# Tuning a minibinder against a DUF4258 protein

The target is a bacterial DUF4258 domain-containing protein: MTDVLVRIKRLVLAQRVIFTAKAEAEMYADGLTHELVFEAIVNAPALTKTLRSRNPRSGRGESLYVIKGLTYDGLAIYTKGKIATAAGREVFYVLISSKRSTDE

The starting binder is: MVTLAEFRARMERVYAEFERRDPEDAEAYRKAIDAAIGLFDMFISGGGGDESEEIARDITNFIYRVRGRARRARAARQ

This is the structural model for those sequences.
Amino acid sequence: MTDVLVRIKRLVLAQRVIFTAKAEAEMYADGLTHELVFEAIVNAPALTKTLRSRNPRSGRGESLYVIKGLTYDGLAIYTKGKIATAAGREVFYVLISSKRSTDE
Amino acid sequence: MVTLAEFRARMERVYAEFERRDPEDAEAYRKAIDAAIGLFDMFISGGGGDESEEIARDITNFIYRVRGRARRARAARQ
């Protein structure tokens, strides 16, 4: 079974990523582009944390993945995201939060 | 089907092009290219072999986007 971080990176490399309004607002405030966020995720050596949350639309439990990574220029970025599944297939990585990481 | 050896050779050719055209960013390109080869190996080892051509294409496209961003960042600093 393939590691979940590997599966997230695959979705990001395929550009199958959705940014929520919250993530976009955080990125705008921090001067982050989609490319910088993609670099940080692809470069991350490991998941930082996995959280459990309840999906408000379905009521089902879902995993949220916290990934702290560095861009190629060394900028630290914090992301929180989830994998969207359709018809039993992982189809998008949904970024709920995306901002500069100032605390390690 | 794209093998790890074929992808590595492709990535080394891409690195040589990047280094020649943007030598001031060569260290960053070296790191990105090495990481790209490792990513390909990881995806293929994880059962992605039947998607090897798509994986190679997506990683290659990502690497070209990295170069584009690096060049824009340099231009903004000048």

All structures and binding effects described here are computational predictions, not measurements.

## Around target Y72, D73 and Q15

The first variant changes A to K at position 28, in the binder's helix 2, where alanine makes no lasting target contact. With this mutation, the binder is predicted to bind more readily. K28 rests against target Y72 and forms a salt bridge with D73, while binder R69 and R72 lose their bridges to target D73 and E35. Either reach or charge could explain the gain. This variant becomes the parent, the design that further mutations build on.

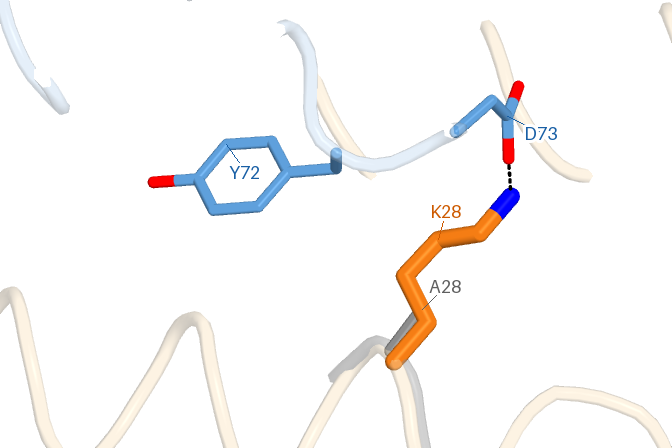
A to K at position 28 beside target Y72 and D73, with the old side chain gray, the new one orange and target residues blue. Dashes in these pictures mark polar contacts in a single prediction; the discussion ignores those that don't recur across predictions.

Next is R to E at position 65 in helix 3, where arginine hydrogen-bonds to target Q15 and pairs with E35. My read on the prediction: probably a loss in affinity, so the parent stays. E65 finds no steady partner, and its negative charge may be unwelcome near target E35.

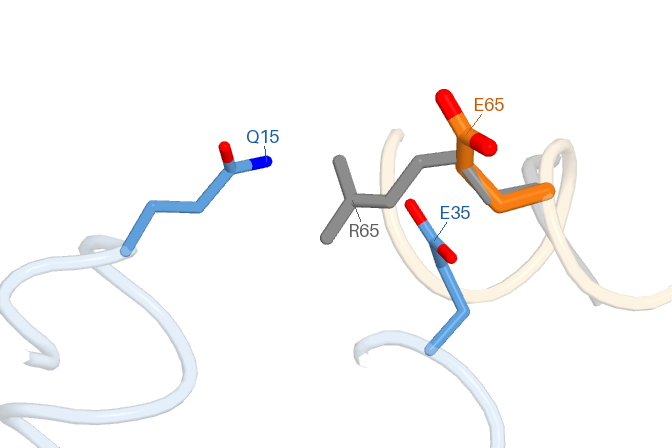
R to E at position 65, with target Q15 and E35.

## The target helix from V6 to L13

G to M at position 48 replaces a loop residue that has no regular contact with the target. The modelled grip tightens, and this becomes the parent. M48 lies against target R10, and binder E51 gains a salt bridge to the same arginine, although binder F62 and R69 give up some packing. Methionine plausibly covers the hydrocarbon part of R10 while leaving its charged tip available.

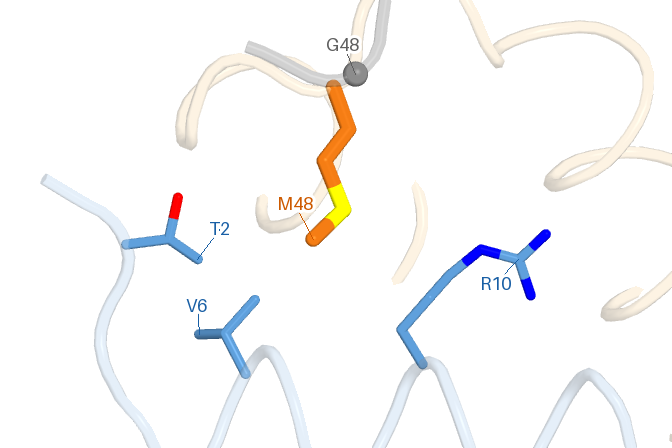
G to M at position 48, with target T2, V6 and R10.

One variant combines F to I at position 43, E to F at position 54 and I to V at position 59. Binder F43 contacts target V6, K9, R10 and L13, whereas E54 only grazes R10, and I59 grazes L13. In the model, the trio renders the binder no more or less sticky, and it is not kept. I43 retains only V6, but binder L39 and V59 now meet target L13, which may compensate. F54 hardly reaches the target.

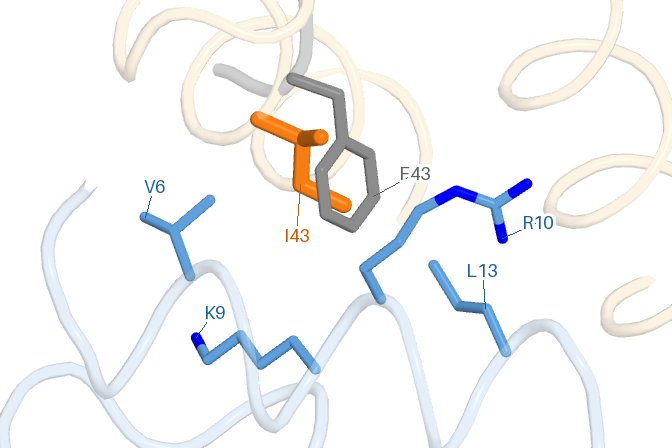
F to I at position 43, with target V6, K9, R10 and L13.

Another combines K to E at position 28, F to Y at position 43 and E to D at position 54. The old residues respectively engage target Y72 and D73, cover the V6 to L13 patch, and brush R10. The set leaves predicted binding about unchanged, so the parent stands. E28 still touches target Y72 and D73, but has no salt bridge and sits near the like-charged E39. Y43 hydrogen-bonds to the target backbone at V6 and R10, and D54 stays peripheral. Gains and losses may be cancelling.

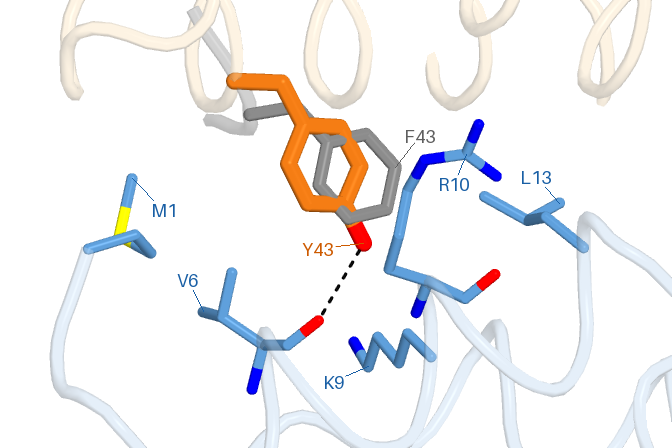
F to Y at position 43, with target M1, V6, K9, R10 and L13.

## The surface around target Y72 and E39

Now take A to T at position 35, G to A at position 46 and A to V at position 70. Binder A35 skims target N43 and Y72, G46 makes a backbone hydrogen bond to target T2, and A70 has no stable contact. Per the model, the combination probably enhances recognition, and it becomes the parent.

The new residues touch the target lightly at most. Elsewhere, binder K28, K31 and F62 gain packing against target D73, Y72 and V42 respectively, while R65 and R69 lose bridges to target E35. These contacts don't clearly explain the gain, and no single mutation can take the credit.

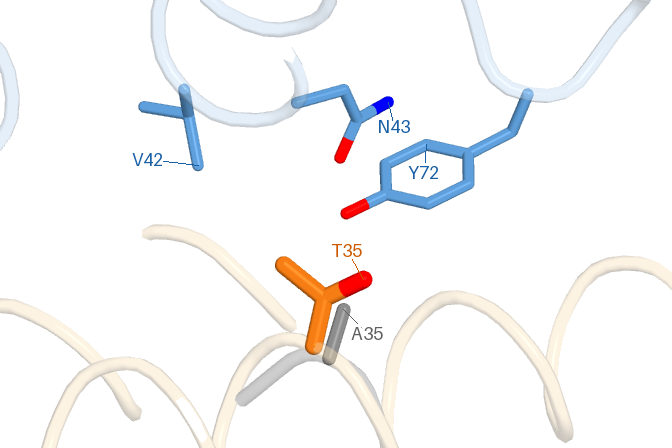
A to T at position 35, with target V42, N43 and Y72.

A to K at position 32 enlarges a helix 2 residue that sits against target Y72. The binder is now expected to bind less readily, and the mutation is dropped. K32 still touches Y72, but binder K31 loses that contact and K28 lets go of target D73. I suspect another long, positive side chain crowds or repels those neighboring lysines.

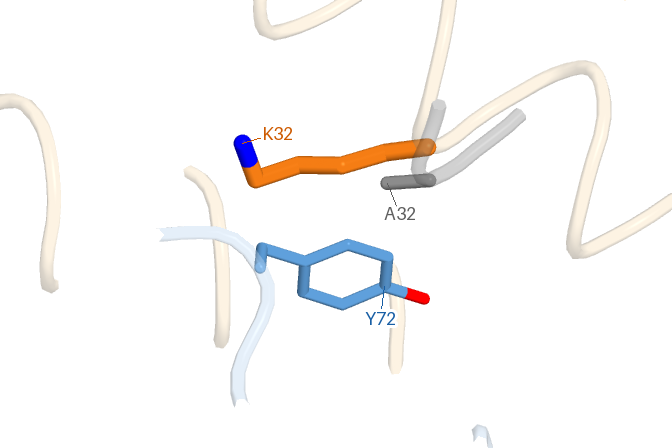
A to K at position 32, with target Y72.

K to I at position 28 removes the lysine paired with target D73. I read the prediction as probably no real difference, so K28 stays. I28 only brushes target Y72 and D73, while binder T35 and R69 gain packing against target Y72 and E39. The lysine's salt bridge looks dispensable.

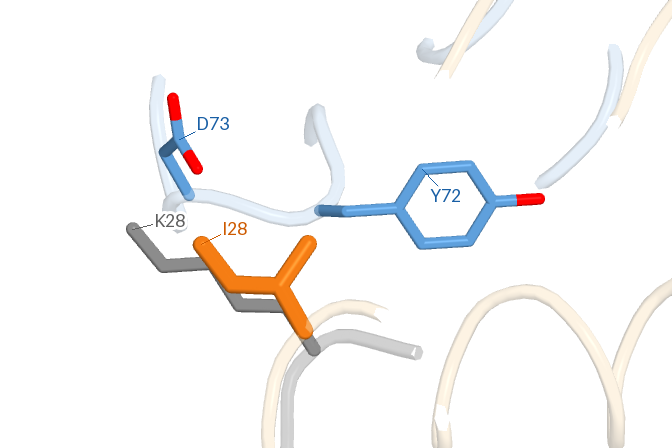
K to I at position 28, with target Y72 and D73.

V to N at position 66 alters a helix 3 residue nestled against target E39 and Y72. The computed grip loosens, and the parent keeps valine. N66 hydrogen-bonds to E39 and still meets Y72, but binder K31 loses Y72 and the contacts around target E35 reshuffle. The new hydrogen bond probably fails to repay the cost of stripping water from an amide.

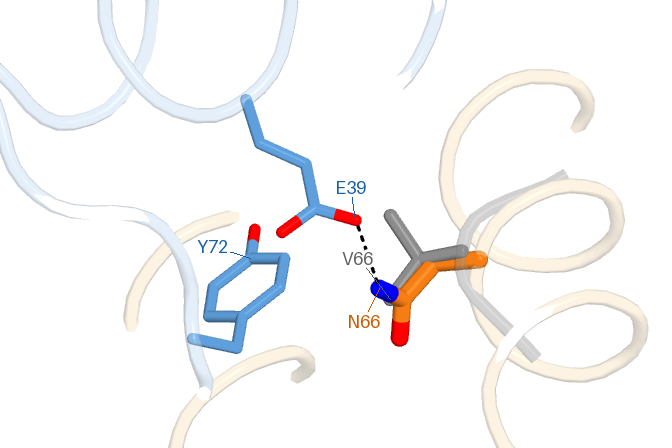
V to N at position 66, with target E39 and Y72.

## Near the charges of target R10 and D73

M to L at position 42, I to R at position 55 and D to M at position 58 come together. Binder M42 contacts target V6, I55 leans on target R10, and D58 bridges to R10 while touching L13. These mutations render the binder far less sticky in the prediction, and none is kept. The model cannot place the binder reliably, so there are no new contacts to interpret. My guess is that adding a positive charge beside target R10 while removing an acidic partner causes repulsion.

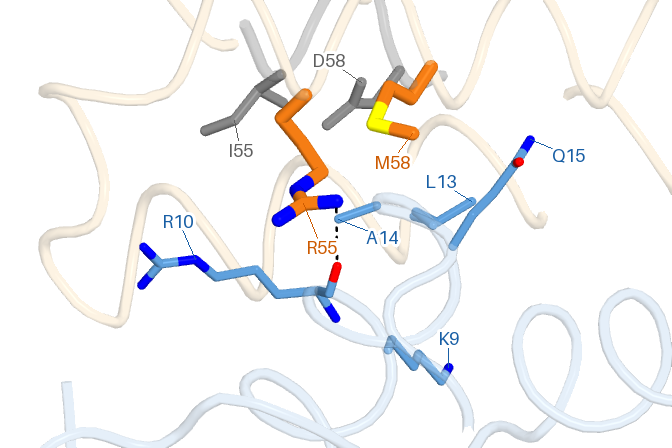
D to M at position 58 and I to R at position 55, with target K9, R10, L13, A14 and Q15.

A to N at position 73 changes a helix 3 residue that just reaches target D73. It leaves computed binding essentially unchanged and is not adopted. Binder N73 hydrogen-bonds to that aspartate, but at the edge of an interface, water may serve equally well.

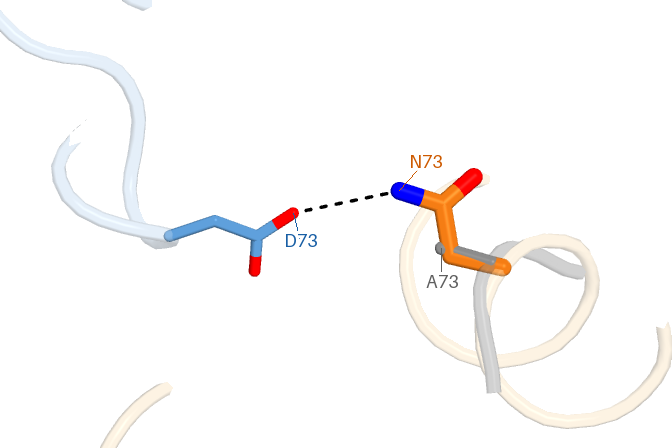
A to N at binder position 73, with target D73.

E to D at position 54, now alone, shortens a side chain in glancing contact with target R10. Per the model, recognition probably remains intact, and the parent stays. D54 is just as marginal, which suggests little rests on this position in the parent.

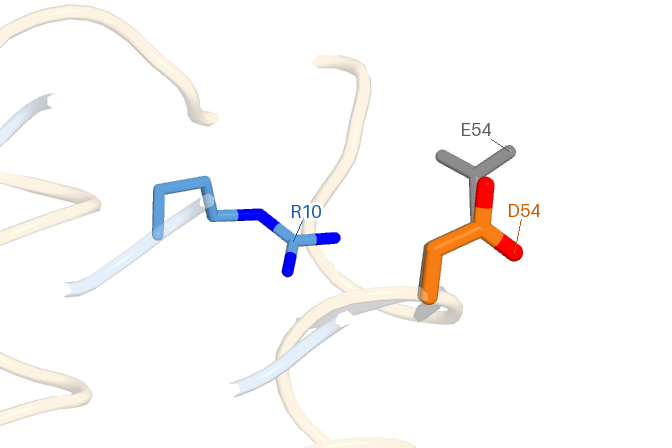
E to D at position 54, with target R10.

K to L at position 28 again removes a charged partner of target D73. The binder is predicted to bind as before, and lysine is retained. L28 settles against target Y72 instead. Since lysine beats alanine but ties with leucine and isoleucine, size probably matters more here than charge.

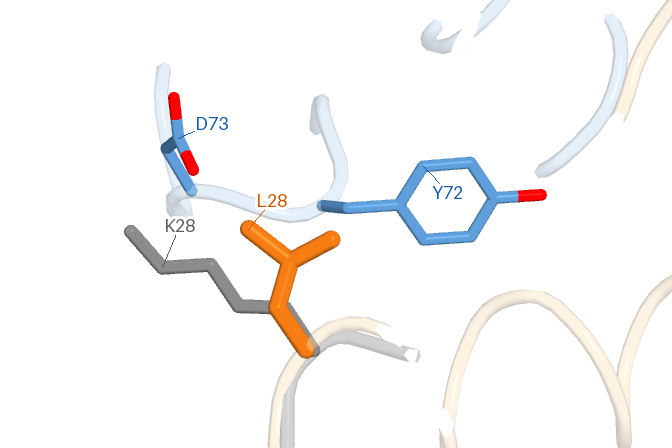
K to L at position 28, with target Y72 and D73.

## Around target V42, L13 and Q15

L to I at position 39 moves the branch point of a helix 2 side chain touching target V42. My read on the model: probably no real change in affinity, so L39 stays. I39 keeps the contact, and either hydrophobic shape seems to fit.

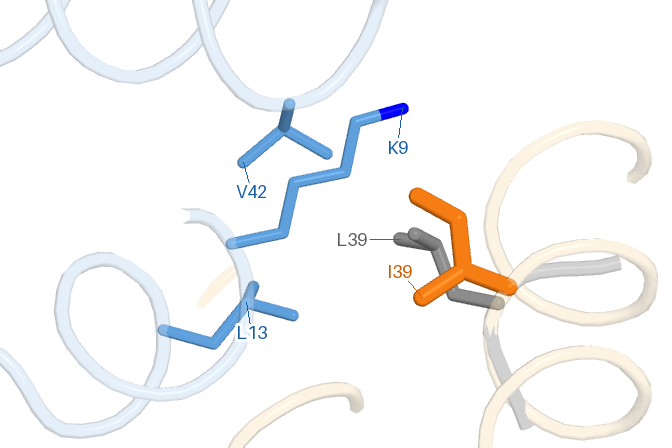
L to I at position 39, with target K9, L13 and V42.

D to M at position 58, by itself, replaces the aspartate that pairs with target R10 and contacts L13. The predicted grip neither tightens nor loosens, and the parent is unchanged. M58 spreads across target R10, L13 and A14, and binder T35 gains hydrogen bonds to target N43 and Y72, while I55 loses R10. The new contacts may offset the missing bridge. The earlier triple's large loss therefore seems to require a mutation at position 42 or 55, possibly in concert with this one.

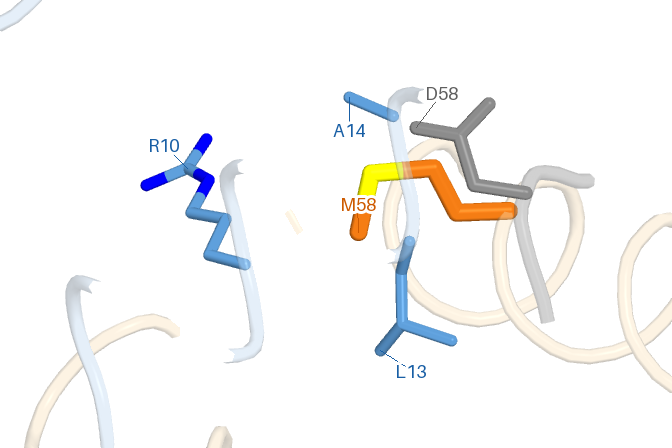
D to M at position 58, with target R10, L13 and A14.

F to H at position 43 puts a smaller, more polar ring where phenylalanine covers target V6, K9, R10 and L13. The modelled binder is about as sticky as before, and F43 stays. H43 keeps V6 and R10 and hydrogen-bonds to the V6 backbone. Binder L39 and I59 take over target L13, which likely cushions the change.

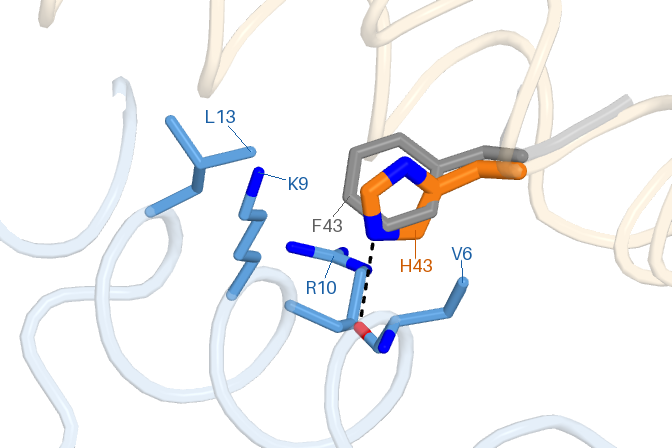
F to H at position 43, with target V6, K9, R10 and L13.

R to N at position 65 shortens the side chain that lies along target Q15 and hydrogen-bonds to it. This leaves predicted binding about the same and is not carried forward. N65 scarcely reaches Q15, so the earlier loss with glutamate more likely reflects negative charge than a missing hydrogen bond, though the parents differ.

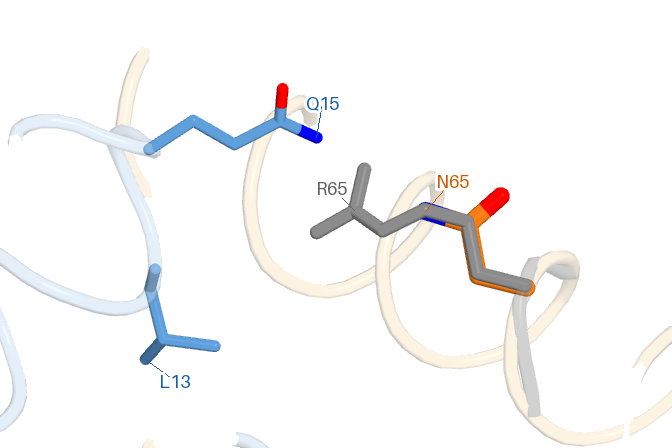
R to N at position 65, with target L13 and Q15.

## What this target wants

The best design carries K28, T35, A46, M48 and V70, and is predicted to bind far better than the start: MVTLAEFRARMERVYAEFERRDPEDAEKYRKAIDTAIGLFDMFISAGMGDESEEIARDITNFIYRVRGRVRRARAARQ

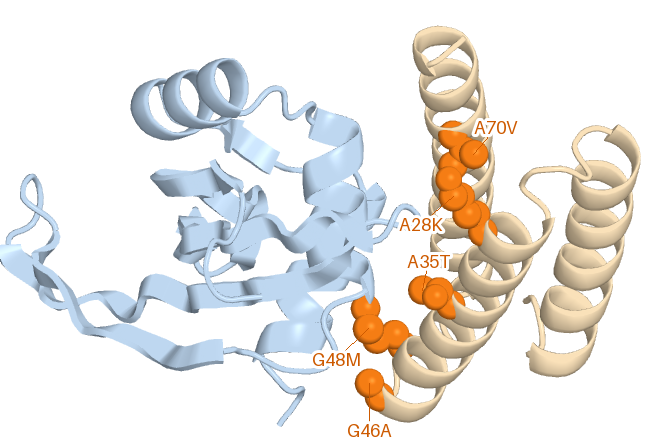
The final complex, with the target pale blue, the binder pale orange and side chains that differ from the start as orange spheres.

The predictions favor nonpolar cover along the target's V6 to L13 helix, supplied by binder M42, F43, M48 and I55, with acidic E51 and D58 beside target R10. Binder F62 spans target L13, F38, E39, V42 and Y72, while binder R69 and R72 meet the target's acidic residues, though no variant tests those three positions.

Around target Y72, the model prefers something larger than alanine at binder position 28, a small residue at 32 and a nonpolar one at 66. T35, A46 and V70 are supported only as a set. Positions 39, 43, 54, 58 and 73 tolerate some substitution, and extra hydrogen bonds do not by themselves promise a gain. The predictions argue against lysine at 32, glutamate at 65, asparagine at 66, and the combination of L42, R55 and M58.